Biochemist: The target is a head decoration protein from Rhizobiaceae: MVYTAPKLAGNFVLVEVHEILSRDEYTLKQDAAEYKVGTLVISEYATGAKTGKYVRATQTLVDAEAGADFAVVFDNVDASAADTKAAVFHQLGVVKGANLVLDASITVAETKALLAKQTIKVL
The starting antibody Fv, numbered sequentially along each chain, is: VH: QVQLQQPGAELVKPGASVKLSCKASGYTFTNYRIHWVKQRPGHGLEWIGEIFPGYGSANYNEKIQKKATLTADKSSSTAFMQLSSLTSEDSAVYYCARGLSGRRLGVWGAGTTVTVSS VL: DILLTQSPAILSVSPGERVSFSCRASQSVLLYLHWYQQRTNGSPRLLIKYAEILQSGIPSRFSGSGSGTDFTLSINSVESEDIANYYCQQGNSLPVTFGSGTKLEIK

Modelled complex:
Amino acid sequence: MVYTAPKLAGNFVLVEVHEILSRDEYTLKQDAAEYKVGTLVISEYATGAKTGKYVRATQTLVDAEAGADFAVVFDNVDASAADTKAAVFHQLGVVKGANLVLDASITVAETKALLAKQTIKVL
Amino acid sequence: QVQLQQPGAELVKPGASVKLSCKASGYTFTNYRIHWVKQRPGHGLEWIGEIFPGYGSANYNEKIQKKATLTADKSSSTAFMQLSSLTSEDSAVYYCARGLSGRRLGVWGAGTTVTVSS
Amino acid sequence: DILLTQSPAILSVSPGERVSFSCRASQSVLLYLHWYQQRTNGSPRLLIKYAEILQSGIPSRFSGSGSGTDFTLSINSVESEDIANYYCQQGNSLPVTFGSGTKLEIK
């Protein structure tokens, strides 16, 4: 039996202004679980300051104002061994809400408001 | 249950100072901002400022920054606002509220009524 | 500072009627517009976050809409417990600012 997996990189992107502007390389914090394409990540805050790393967004992190800066993981990333630099979509475009990978605590409706400040429309 | 407890009233004389308290319970005090809001009859709601208790850093409304000083005591889970050089225009209800992302105010204290009277 | 203009200042309606509250921002606040209810002698209570998302525990007769500069709070069938002042508040830019409020009265 042969399985063929579809290519999923960037499957949430409907429009981007330009890949040099809309995409960047962010450091994803080490995590035993894979960061799947479409995962909403939030800037990590420690002791009142951003650490320079990004973690999975949750309602608790979003509520604690530490997470005003967001991105969407562009391709699957294995960060189980270490903090890992990865391509993200962080500004200037349109994304498909149904293709976002959200923590159960966060809705697409709230994500729409969160991403609006980075000039990302969620459909 | 998230709660913010404020004393009900303060009577003070013109030119004096007052220190208003806001005791937080039911959540991790150091992880959320506390906002302060003034309400005078006929003038609506006016944002005074916010403090992040984790570091004690504060942002103020420029119009009233010289009037108010925000502090927080982590050990008692209490935020404070000191108002100085009080005049009759400072007579108001002063609310504290727990800030959430988007600068929304999810839980409010009952407010402290400050009356400045000779 | 972002000015929020609420209109009208007073709404007077009968029980069961639909009512709408208007809030207009002097510049775009994106979706960072929140609505509060304040009953007589009470503290403000968050009703709607991010223009349209109903806060947990708020009756479904409340709804919100808008983005950018023009926002609306609606009650689809007014009840006597809805007698209050209603405020919009923007969180897009410091300083945080509130609208002047709309008072809801029942005839």

Structural biologist: All the structures and binding effects here are predictions from modelled interfaces, not measurements.

Biochemist: The first step pairs VL G91Y and N92W in CDR-L3. Gly91 grazes target Lys117, and Asn92 hydrogen-bonds to it through backbone and side chain. Before I order this pair, does it hurt binding?

Structural biologist: Yes, predicted binding suffers badly, and no reliable pose emerges. Two large aromatics may overcrowd the loop, though neither can be blamed individually. The starting design remains the parent.

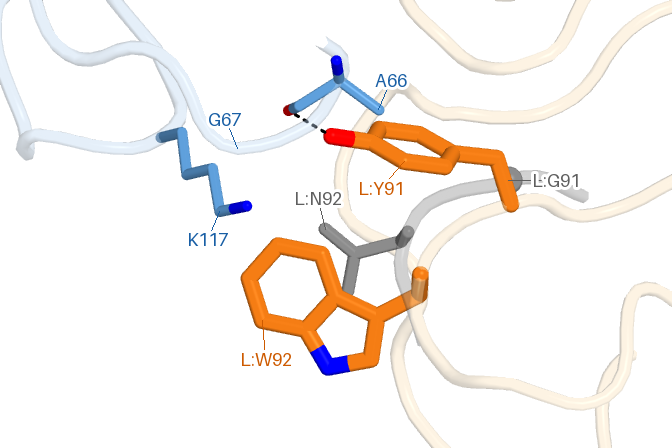
VL G91Y and N92W near target Ala66, Gly67 and Lys117, with old side chains gray, new ones orange and target residues blue. Throughout, dashed lines are the polar contacts of just the one model drawn; the text follows the consensus of the predictions, so the two can differ.

Biochemist: VL Leu31 in CDR-L1 rests on target Lys112 and Ala113, and VL Ile53 in CDR-L2 on target Ala109 and Glu110. Is L31A with I53V expected to increase affinity?

Structural biologist: No, a large decrease is expected, with no dependable placement of the antibody. Both mutations shorten hydrophobic side chains lying against one target helix, which probably leaves it poorly covered.

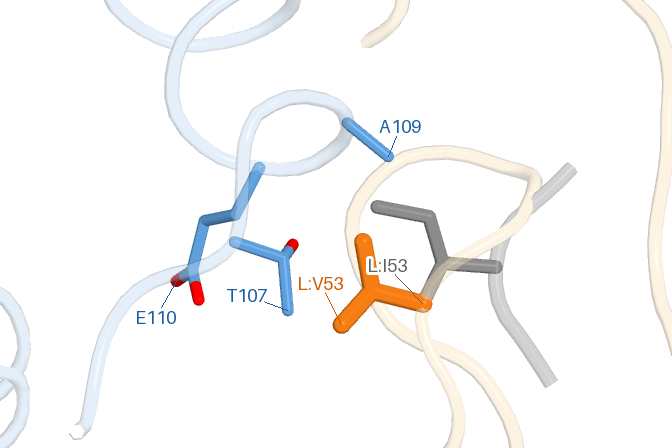
VL I53V beside target Thr107, Ala109 and Glu110.

Biochemist: VL Leu30 contacts target Ala116 and Lys117, while VL Tyr50 lies against target Glu110 and Ala113. What do L30G and Y50R together do to binding?

Structural biologist: They sharply weaken it in the prediction, and the pose becomes uncertain. Glycine removes a side chain and arginine replaces a flat ring with a flexible charge, so lost helix packing is a plausible cause.

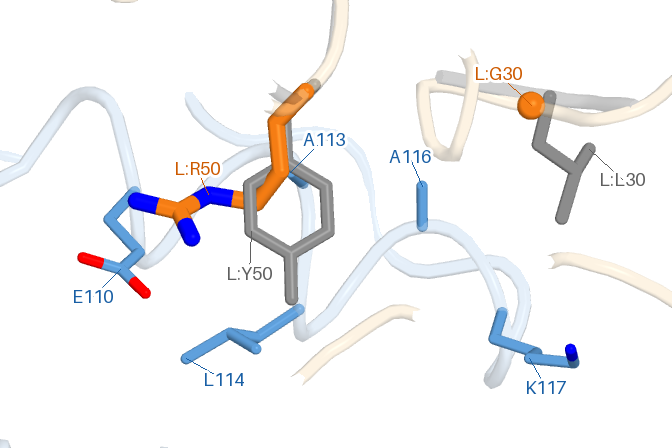
VL L30G and Y50R, laid onto the parent's pose, near target Glu110, Ala113, Ala116 and Lys117.

Biochemist: Next come VH E50L, where the CDR-H2 glutamate has no steady target contact, and VL G91S, at the glycine skimming target Lys117. Up, down or flat?

Structural biologist: Far down, by prediction, without a trustworthy pose. The contacts don't explain it. Both pairs replacing VL Gly91 fare poorly, hinting that the loop needs glycine's small size or flexibility, but neither isolates it.

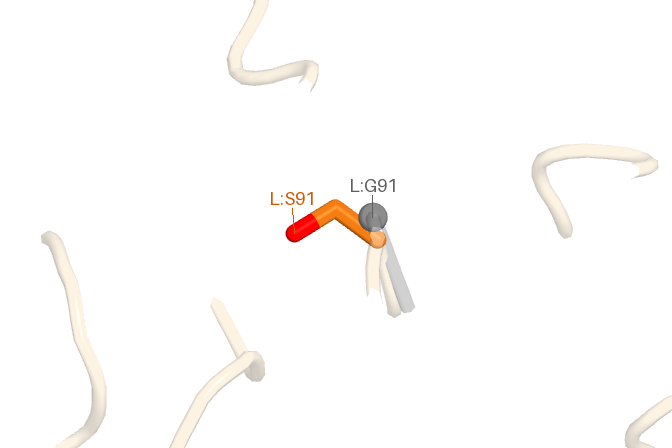
VL G91S, with no target residue close enough to be drawn.

Biochemist: VH Arg103 in CDR-H3 sits near another positive charge, target Lys117. Predict the direction in which R103L shifts affinity.

Structural biologist: Neither direction; affinity is predicted to stay about level. Leucine removes the like charge but finds no steady contact, so the repulsion apparently costs little. The parent is unchanged.

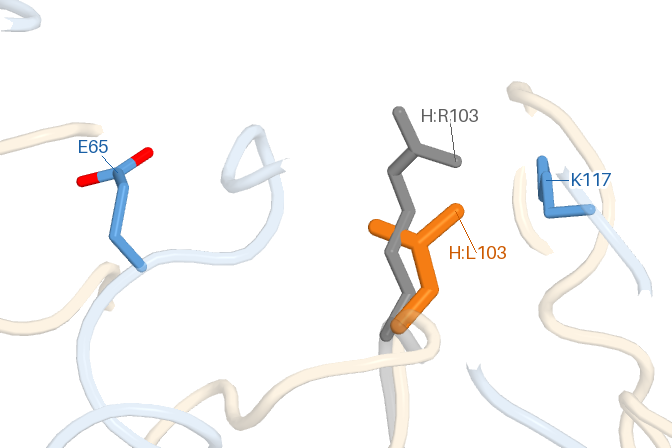
VH R103L with target Glu65 and Lys117.

Biochemist: VH Leu100, also in CDR-H3, leans on target Asp63. Tell me what L100I does to affinity.

Structural biologist: It lowers predicted affinity greatly and leaves the binding mode unresolved. Isoleucine is as hydrophobic as leucine but branches next to the backbone, so the position seems sensitive to shape.

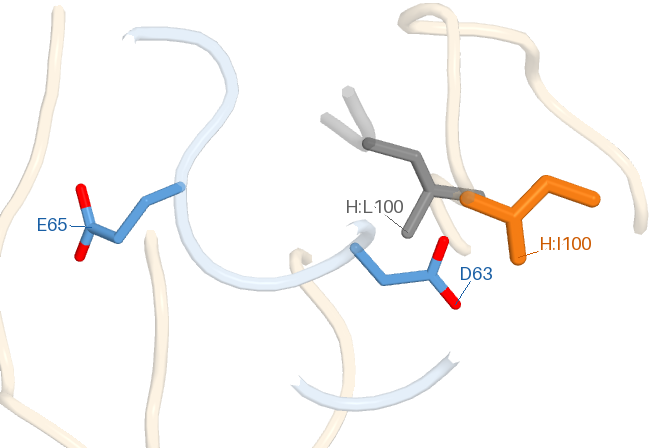
VH L100I near target Asp63 and Glu65.

Biochemist: Now VH R103L joins VL N92L, replacing both the arginine near target Lys117 and the asparagine hydrogen-bonded to it. Would ordering these cost me binding?

Structural biologist: No, they are predicted to help, and this becomes the parent. VH Leu103 still has no steady contact, while VL Leu92 trades the hydrogen bonds for packing against target Lys117. Since R103L alone is neutral, N92L probably drives the gain, at least in this combination. Lysine's long hydrocarbon stem can suit a leucine.

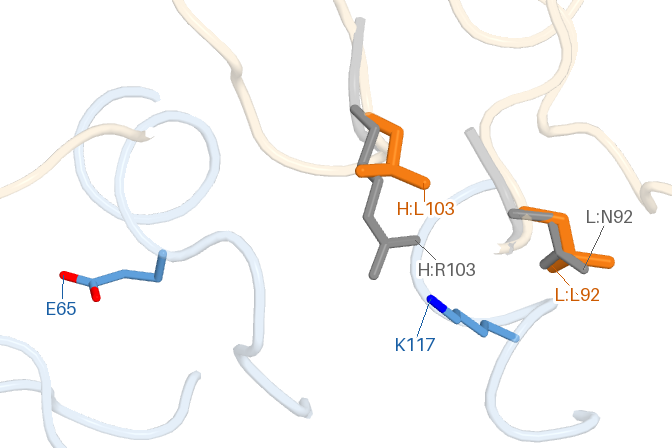
VL N92L and VH R103L with target Glu65 and Lys117.

Biochemist: In this parent, VL Leu30 touches target Ala116, and VL Tyr50 covers target Glu110 and Ala113. Should L30R with Y50R increase affinity?

Structural biologist: No, a steep drop is expected, and no convincing complex forms. Arginine might seem a match for target Glu110, but both pairs containing Y50R do poorly. Both also remove VL Leu30, so I can only infer that this patch prefers uncharged packing.

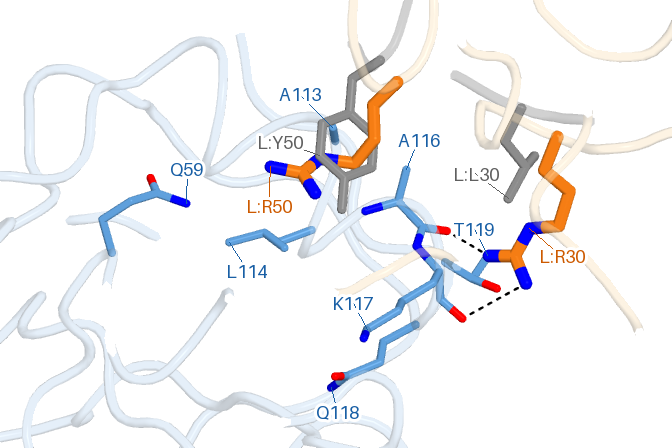
VL L30R and Y50R near target Ala113, Leu114, Ala116 and Lys117.

Biochemist: What happens to binding with VH L100N and VL L30D, at the leucines contacting target Asp63 and Ala116, respectively?

Structural biologist: It weakens greatly in the model, with no credible pose. Both replacements roughly keep leucine's outline but are polar, which suggests that hydrophobic surface matters at one or both sites.

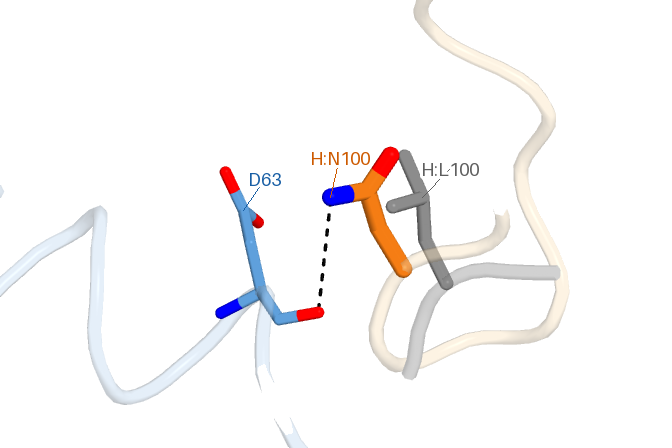
VH L100N beside target Asp63.

Biochemist: VH Arg104 in CDR-H3 forms a salt bridge with target Asp63. Is R104N up, down or flat?

Structural biologist: Up, according to the prediction, and it is carried forward. VH Asn104 has no steady contact. VH Ser101 gives up hydrogen bonds to the backbone of target Val62 and Asp63 and makes a different one from its own backbone to Asp63. VH Phe52 also leaves target Gly48. These changes don't readily explain the gain; perhaps the loop settles better without the long arginine.

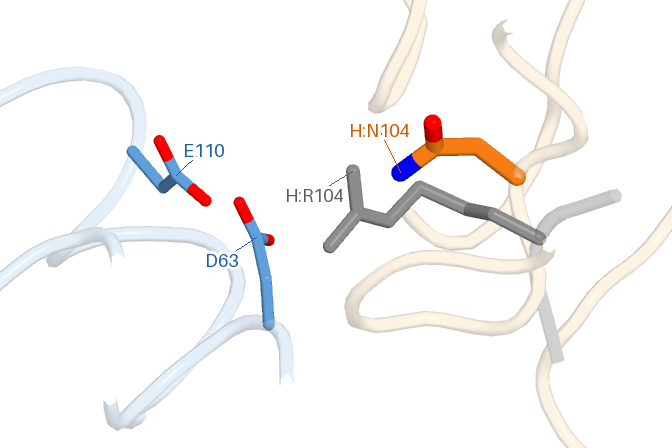
VH R104N with target Asp63 and Glu110.

Biochemist: VH Tyr32 in CDR-H1 sits against target Asp63, and VH Asn104 lacks a steady partner. Which way do Y32L and N104S shift affinity?

Structural biologist: Upward, by a large predicted margin, giving a new parent. VH Leu32 keeps the contact with target Asp63, and VH Ser104 still has no steady partner. Elsewhere, VH Arg33 gains a salt bridge with target Glu65, and VH Leu103 now packs against target Ala66. Smaller side chains may let VH sit closer to that target loop, though the credit can't be divided.

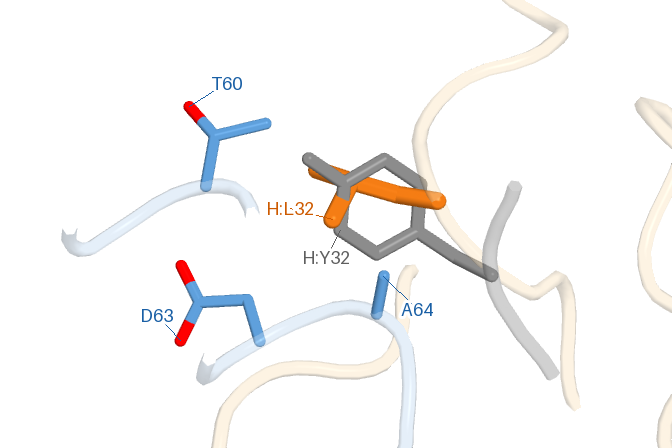
VH Y32L near target Thr60, Asp63 and Ala64.

Biochemist: VL Ile53 lies on target Ala109 and Glu110. Tell me what I53L does to affinity.

Structural biologist: It leaves predicted affinity essentially unchanged, so the parent keeps isoleucine. Leucine makes the same contacts, suggesting that either branching pattern fits here.

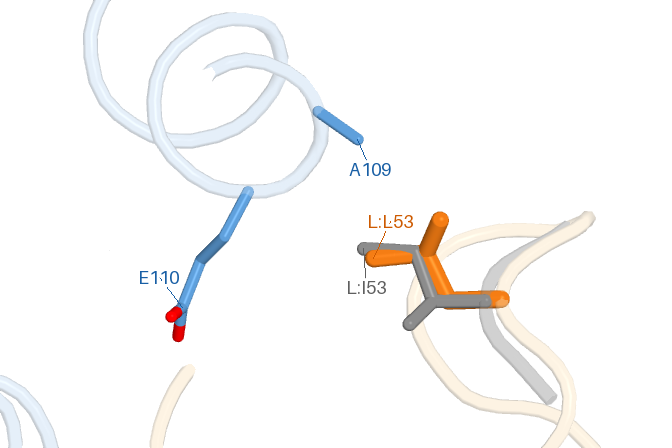
VL I53L against target Ala109 and Glu110.

Biochemist: VH Tyr55 in CDR-H2 covers target Thr47 and Gly48. VL Tyr32 hydrogen-bonds to the backbone of target Ala113 and packs against Ala113 and Lys117. Before I order VH Y55D with VL Y32Q, do they hurt binding?

Structural biologist: Yes, modelled binding suffers heavily. VH Asp55 only brushes the target loop. VL Gln32 keeps the hydrogen bond and the target Lys117 contact but loses its packing on Ala113, and VL Leu30 slips off target Ala116. VH Ser101 gains a hydrogen bond to target Asp63, yet that apparently can't make up for losing two broad rings.

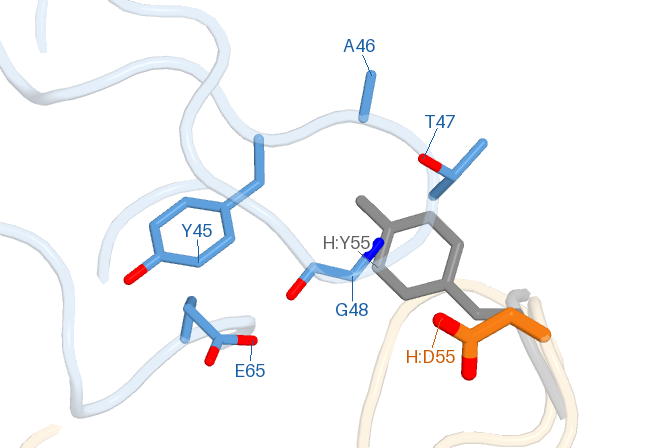
VH Y55D near target Tyr45, Ala46, Thr47 and Gly48.

Biochemist: VH Leu100 rests on target Asp63. VH Ser101 contacts target Val62 and Asp63 and hydrogen-bonds to Asp63 and Glu110. Is L100H with S101G expected to increase affinity?

Structural biologist: No, a clear decrease is expected. VH His100 still touches target Asp63, but VH Gly101 keeps only the backbone hydrogen bond, and VL Lys49 loses its salt bridge to target Glu110. Losing the serine hydroxyl may unsettle that network, though histidine could also contribute.

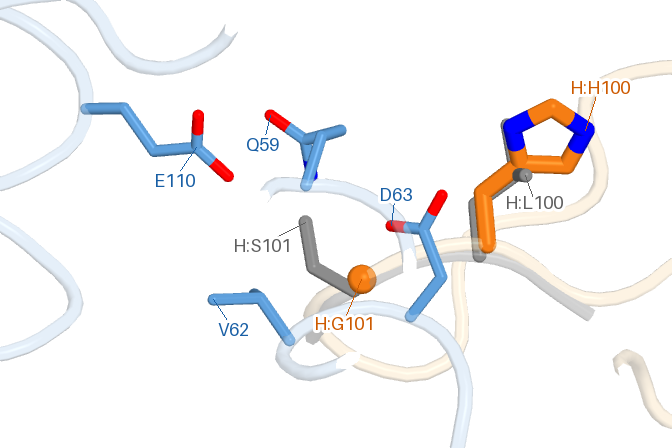
VH L100H and S101G near target Val62, Asp63 and Glu110.

Biochemist: Which design comes out best overall?

Structural biologist: The parent carrying VH Y32L, R103L and R104S with VL N92L. It has a confidently modelled interface and is predicted to bind far better than the start: VH: QVQLQQPGAELVKPGASVKLSCKASGYTFTNLRIHWVKQRPGHGLEWIGEIFPGYGSANYNEKIQKKATLTADKSSSTAFMQLSSLTSEDSAVYYCARGLSGLSLGVWGAGTTVTVSS VL: DILLTQSPAILSVSPGERVSFSCRASQSVLLYLHWYQQRTNGSPRLLIKYAEILQSGIPSRFSGSGSGTDFTLSINSVESEDIANYYCQQGLSLPVTFGSGTKLEIK

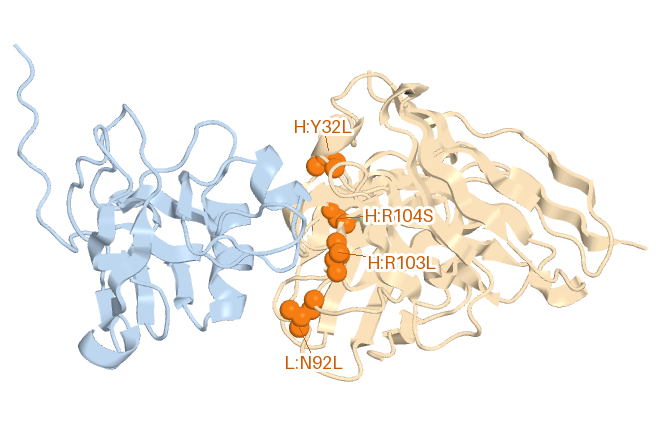
The final complex, with the target pale blue, the binder pale orange and side chains that differ from the start as orange spheres.

Biochemist: So what does this target want from a binder?

Structural biologist: The predictions favor hydrophobic and aromatic cover along the target helix from Ala109 to Lys117. That means leucines at VL 30, 31 and 92, tyrosines at VL 32 and 50, and isoleucine or leucine at VL 53, with framework VL Lys49 pairing with target Glu110.

Around target Val62 to Ala66, they favor leucines at VH 32, 100 and 103, VH Ser101 for hydrogen bonds, and VH Arg33 opposite target Glu65. A small polar residue at VH 104 does better than arginine, despite the lost salt bridge. VH Tyr55 covers target Thr47 and Gly48.

They disfavor replacing VH Leu100, even with isoleucine. They also argue against shrinking the packing residues on the helix or making them polar or charged, and against disturbing VL Gly91, although those lessons rest on paired mutations.